Designing a nanobody against phospholipase A2

The target is phospholipase A2 from Anatidae: MNSLLVLALLPADFPPGSSLAGGNLWDLQKMLTKVTGRNAILYYSFYGCYCGLGGRGRPKDATDRCCQLHDTCYDGLLRHGCDAKKQRYRYSWHGGSPTCHRDSWCAQLSCECDRSLGLCLRSSRRSYSKRYRLYPRYRCR

The starting nanobody, with both chains numbered sequentially: QVQLQESGGGLVQPGGSLRLSCAASGSVSDIEIMGWYRQPPGKQREWVATIIGERVLFYADSVKGRFAISRDNAKNTVYLQMNDLKPEDTAVYYCNARTRKSRSWGQGTQVTVSS

The two are predicted to dock like this:
């Protein structure tokens, strides 16, 4: 999760369809933005105790719990030889949600982790709180 | 080595329900990821559902809302509750478990949905 070279070198409005070597962070950002209707970097990169970089402590709200489950998903895959942070995948957009393509086990489940996050964040939009948008992680107990 | 044993398959009428079980034995302490796949007659095996730990659940779109995966870690058993069954759910259902170094498959259990 700590490698942000692509994000540090490119503006947030980089054109769609670029063939960047960014791994799953690029795929995740694009999917979440489309699913939630919000710029995922702006709204979710530093939210609460779990959104963005991995975290600890009690999640602050429903949005933060979505991110906690996503962290759990990635950690489980990593323990079994699938680095979802670096895994590219493909998906189609059908009926207002992404549909992950058949692929290697790691690609398909990485996609499912991210799809689940996007849908969870969308369903939690009504309780989203701006006070957690840039939450200091030292307060996560 | 992990061994998997499915049970609970059978013949059921459309709209009915079945609960599949998959008991894991052997070196089970490393199993975190379990799931269900199915192979309909004349088709390739397809993914149905996966559980990571106890709380991270995924479903194929074709079964979402009708099927529920769960597990009992004390028994090292994963379940697939199948409701509102349709003829297209007819398949051999396979349990799968992943460890850090390998994955294991069960022998399969037949589910047939017909009048």

All structures and binding effects here are computed, and only experiments could confirm them.

What happens when the starting nanobody receives T50F and F58Y in CDR2, with R98L and T99I in CDR3? Prediction: it binds much worse. Originally, binder Thr50 rests on target Leu109, Phe58 on Cys73, Glu112, Cys113 and Ser116, and Arg98 on Trp105. The variant has no reliable pose. A large ring at 50 may crowd the interface, but no single change can be blamed.

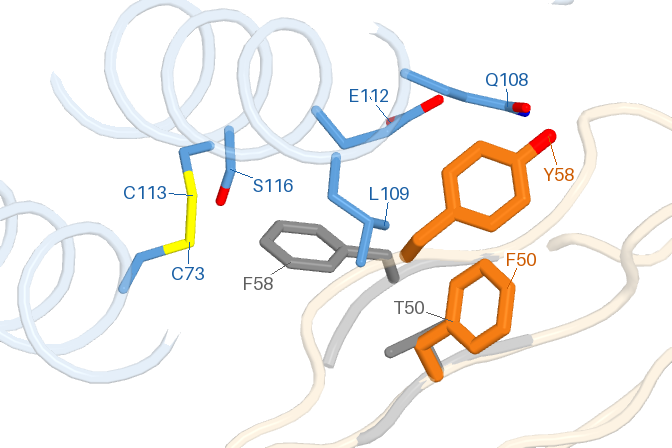
F58Y and T50F overlaid on the earlier pose near target Leu109 and Cys113, with old side chains gray, new ones orange and target residues blue. Dashes in these pictures mark polar contacts in a single prediction; the text counts only contacts that most of the models share.

How does the starting design respond to F58W, R98K and R100V? Prediction: much worse binding, with no dependable placement on the target. Tryptophan may be too large for the site of binder Phe58, while lysine lacks the flat end group that Arg98 can lay against target Trp105.

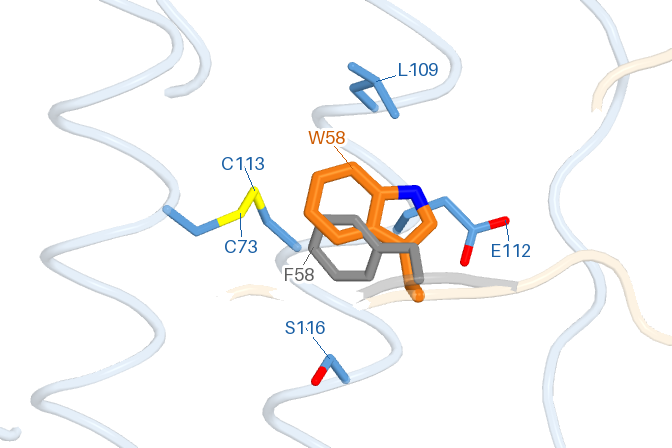
F58W overlaid on the earlier pose near target Cys73, Glu112 and Cys113.

And to F58K, T99S and R100Y? Prediction: this design binds far worse and finds no convincing pose. Binder Thr99 and Arg100 only graze the target, so suspicion falls on Lys58, which brings a charge to the largely nonpolar patch around target Cys73 and Cys113.

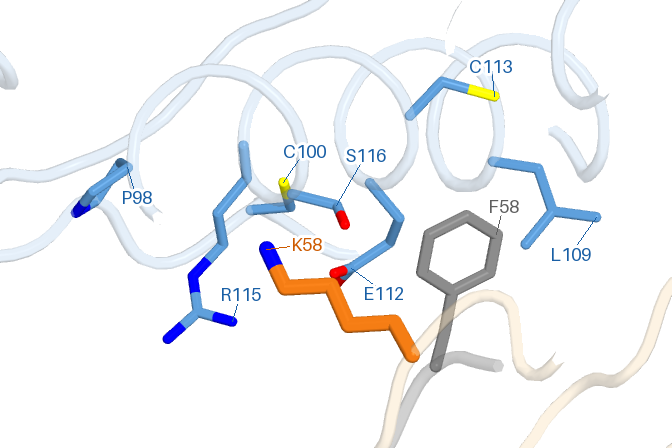
F58K overlaid on the earlier pose near target Glu112 and Cys113.

What about D30Y in CDR1, together with F58Y, R98H and R100Y? Prediction: the design binds better and becomes the running best. Binder Tyr58 keeps the phenylalanine's contacts, Tyr30 has no lasting partner, and Tyr100 just brushes target His80. Binder His98 packs against His80 as well as Trp105, so a compact ring may suit that aromatic pair. Trp105 also exchanges its contact with binder Ile33 for one with Arg103.

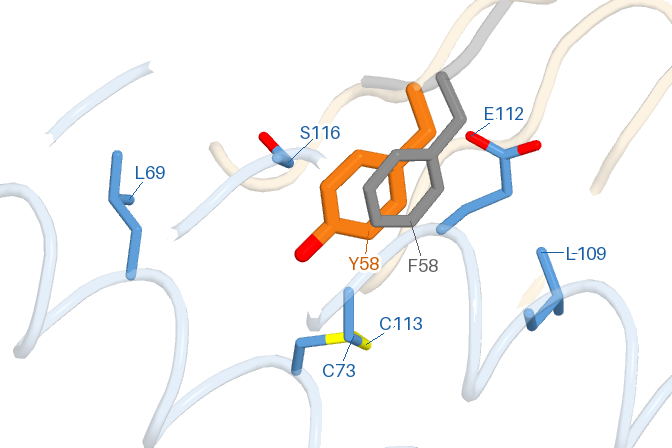
F58Y beside target Cys73, Glu112, Cys113 and Ser116.

Where do E32K, I33M, V56G and Y58V take this running best? Prediction: to much worse binding, without a trustworthy pose. Binder Glu32 forms a salt bridge with target Arg79, which lysine would repel. Methionine reshapes Ile33's contact with target Leu77 and His80, while Gly56 and Val58 take away bulk that covers target Cys73. Any of these could contribute.

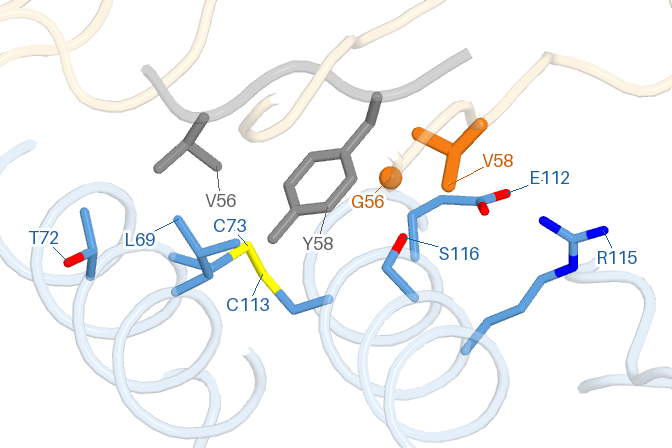
Y58V and V56G near target Thr72, Cys73 and Cys113.

Suppose the only changes are I31D and E32D in CDR1? Prediction: binding is much worse. The salt bridge to target Arg79 passes from binder position 32 to the previously idle position 31, and Asp32 hydrogen-bonds to target His80. Meanwhile, binder Trp47 loses target Leu109 and binder His98 loses His80. The new polar contacts perhaps come at the expense of packing.

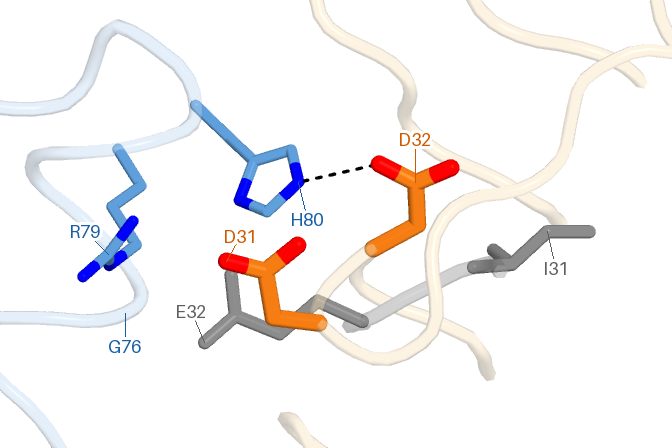
E32D and I31D beside target Arg79 and His80.

What do two histidines, R55H and Y100H, do? Prediction: binding is about the same, and the running best stands. Binder Arg55 only skims target Gln68, Leu69 and Thr72, as Tyr100 does His80. Neither histidine makes a stable contact, so little seems to be gained or lost.

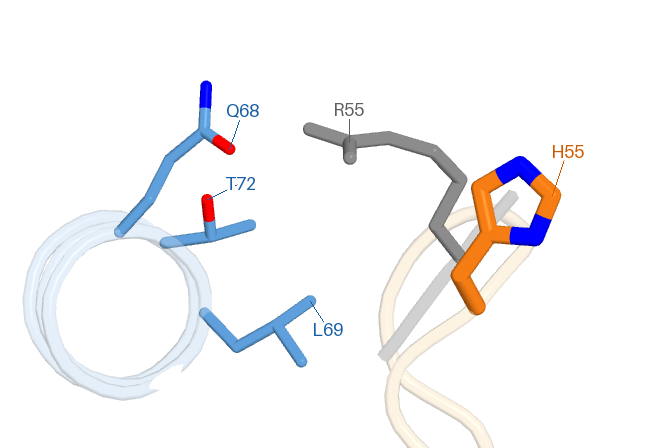
R55H near target Gln68, Leu69 and Thr72.

How does CDR2 take T50V, I52V, Y58L and Y59N together? Prediction: the design binds far worse, and its position is unresolved. Binder Ile52 lies against target Cys73 and Leu77, where the shorter valine might leave a gap. The contacts of binder Thr50 and Tyr58 are altered too, so the cause stays open.

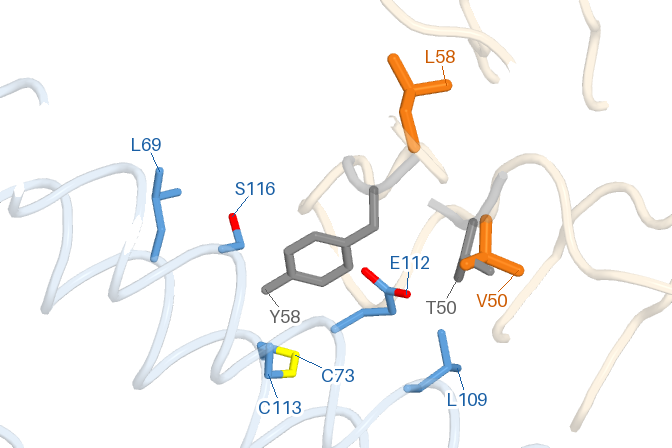
Y58L and T50V overlaid on the earlier pose near target Cys73 and Leu109.

What if Y58L is paired with I31D? Prediction: better binding, and a new running best. Binder Leu58 holds target Cys73 and Glu112 while giving up Cys113 and Ser116, and Asp31 has no steady partner. Elsewhere, binder Ile33 regains target Trp105, the backbone of Tyr59 hydrogen-bonds to target Arg115, and Trp47 loses target Gln108. The gain may come from a small shift of the whole nanobody. Evidently position 58 need not be aromatic.

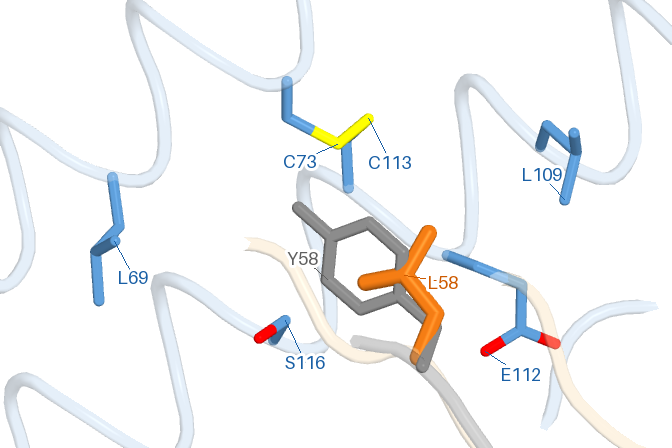
Y58L beside target Cys73, Glu112 and Cys113.

From here, what comes of T50D, L58N, H98Y and T99M? Prediction: the design binds much worse, with no credible pose. Asp50 and Asn58 bring strongly polar groups to surfaces that pack on target Leu109 and Cys73. Tyrosine may also be too large where binder His98 touches target Trp105 and hydrogen-bonds to His80 through a backbone atom.

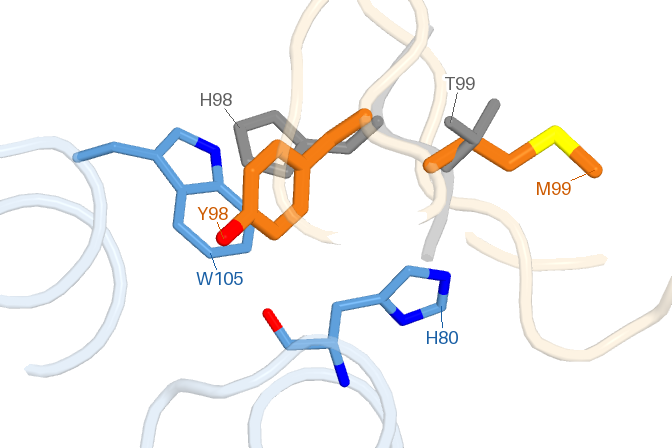
H98Y and T99M overlaid on the earlier pose near target His80 and Trp105.

What is the effect of I52R with Y100L? Prediction: far worse binding, and no clear docking position. Binder Tyr100 is peripheral, which makes Arg52 the likelier cause. It puts a long, charged side chain where isoleucine covers target Cys73 and Leu77.

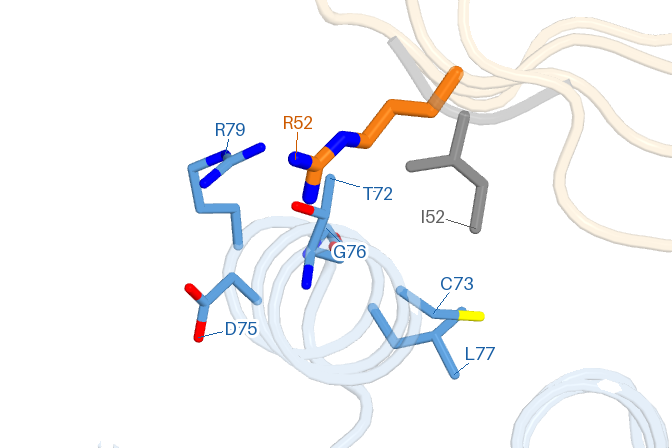
I52R overlaid on the earlier pose near target Cys73, Leu77 and Arg79.

And the acidic pair I52D and R103E? Prediction: this design also binds much worse. Binder Asp52 leaves target Cys73 and Leu77 for a salt bridge with Arg79 and a hydrogen bond with His80, while Glu103 loses the arginine's faint contact with Trp105. Binder Arg55 and Leu57 find target Thr72, but Ile33, Thr50 and Val56 all lose packing. The salt bridge apparently cannot pay for the disturbed hydrophobic center.

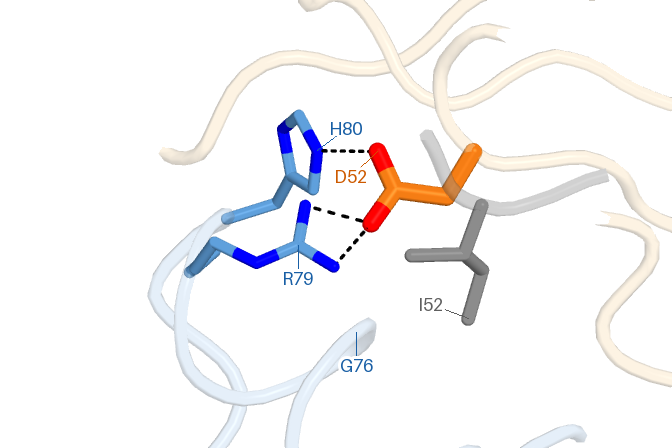
I52D near target Arg79 and His80, with the old binder overlaid on the new pose.

How do R55F, L58R and T99R fare? Prediction: they make binding much worse and leave the pose uncertain. Phenylalanine could plausibly take over binder Arg55's contact with target Leu69. Arg58, however, brings charge to target Cys73, and Arg99 adds more near the target's basic Arg79, either of which may be costly.

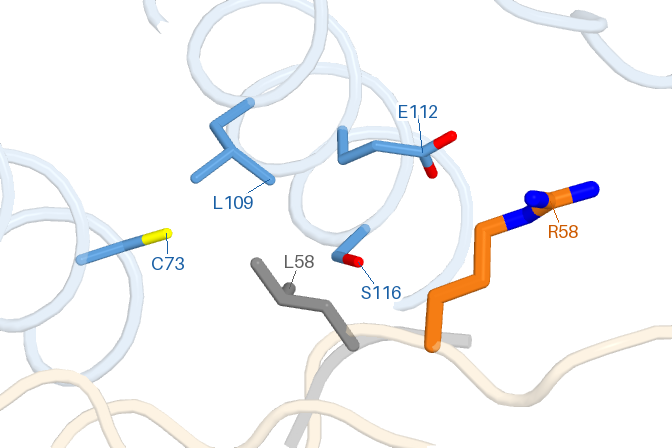
L58R near target Cys73 and Glu112.

What follows from E32D with Y100R? Prediction: the design binds better and takes over as the running best. Binder Glu32 only brushes target His80 by now, whereas Asp32 hydrogen-bonds to it, and Trp47 recovers target Gln108. Binder Arg100 sits near the like-charged target Arg79, so its contacts offer no obvious benefit. Asp31 and Asp32, unfavorable together earlier, are now both carried forward, suggesting that their effect depends on the surrounding residues.

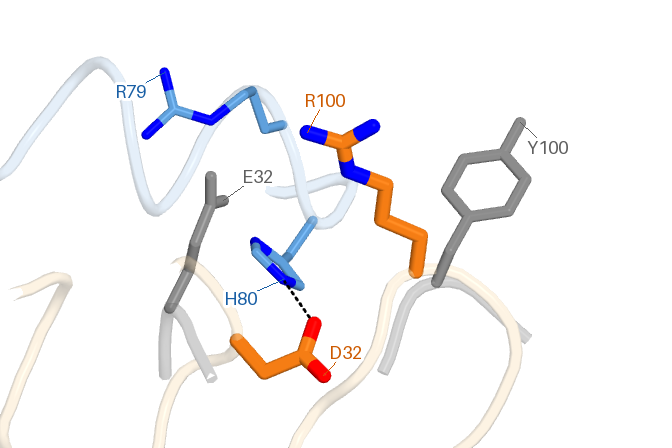
Y100R and E32D beside target Arg79 and His80.

What about three smaller side chains, I33V, T50S and Y59A? Prediction: binding is essentially unchanged, so the running best stays. Binder Val33 keeps target His80 and Trp105 but loses Leu77, and Ser50 hardly reaches Leu109. Ala59 preserves the bond to target Arg115, which uses the backbone. These losses may be offset as binder Gln44 meets target Arg102 and binder Arg100 moves away from Arg79.

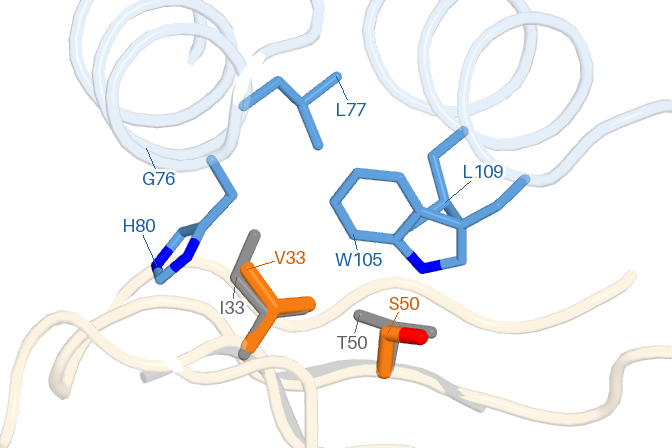
I33V and T50S near target Leu77, His80, Trp105 and Leu109.

What happens with Y30S, R55E and R103A? Prediction: better binding, making this the running best. Binder position 55 trades packing on target Leu69 for a salt bridge with Arg65, and Asp31 gains a backbone hydrogen bond with target His80. Positions 30 and 103 have no steady contact before or after, so the charge reversal at 55 is the likeliest source of the gain, though it is not tested alone.

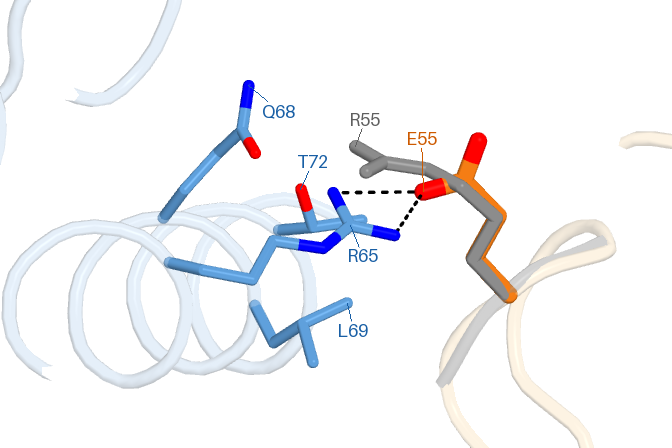
R55E beside target Arg65 and Leu69.

How does this design take T50V, I52T, H98R and T99V? Prediction: it binds far worse. Binder Val50 still packs on target Leu109, and Val99 remains marginal. Thr52, however, loses target Cys73 and Leu77 and only grazes Gly76. Arg98 still lies on target Trp105 but lacks the histidine's hydrogen bonds to it and to His80. Binder Trp47 and Tyr59 lose contacts too, but the changes at 52 and 98 seem the most direct explanation.

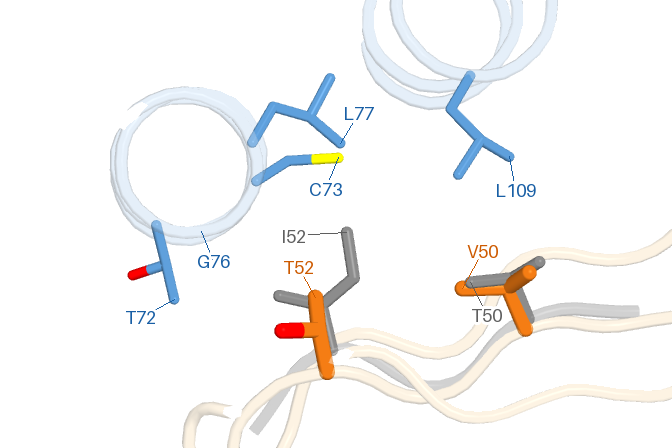
I52T and T50V near target Cys73, Leu77 and Leu109.

The best design overall differs from the start by D30S, I31D, E32D, R55E, F58L, R98H and R103A. It has a confident modelled interface and is predicted to bind much better than the starting nanobody: QVQLQESGGGLVQPGGSLRLSCAASGSVSSDDIMGWYRQPPGKQREWVATIIGEEVLLYADSVKGRFAISRDNAKNTVYLQMNDLKPEDTAVYYCNAHTRKSASWGQGTQVTVSS

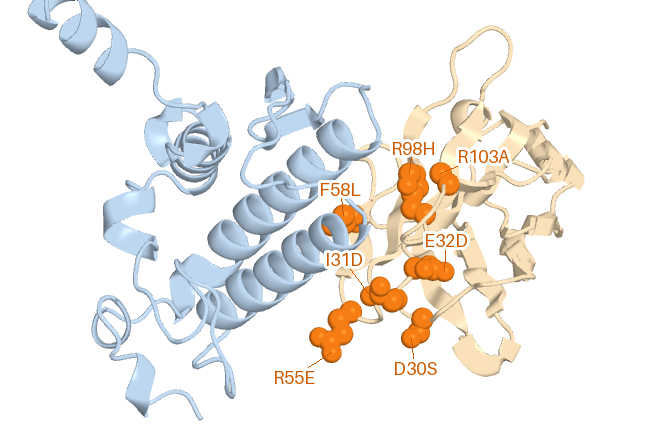
The final complex, with the target pale blue, the binder pale orange and side chains that differ from the start as orange spheres.

What, then, does this target want? The predictions favor a hydrophobic center, with binder Ile52, Val56 and Leu58 covering the helix that carries target Leu69, Cys73 and Leu77, and with Trp47 and a small residue at 50 on target Leu109. Position 58 accepts leucine, phenylalanine or tyrosine. Beside this center, they favor a branched hydrophobic residue at 33 and histidine at 98 against target His80 and Trp105.

At the rim, the favored binder residues are acidic, with Asp31 facing target Arg79, Glu55 facing Arg65 and Asp61 facing Arg115. Binder Gln44 and the backbone at 59 add hydrogen bonds to target Arg102 and Arg115.

The predictions argue against replacing Ile52, placing charge at 58, or putting a bulky or charged residue at 50, although these changes always come with others. They also disfavor gaining a salt bridge at the cost of central packing.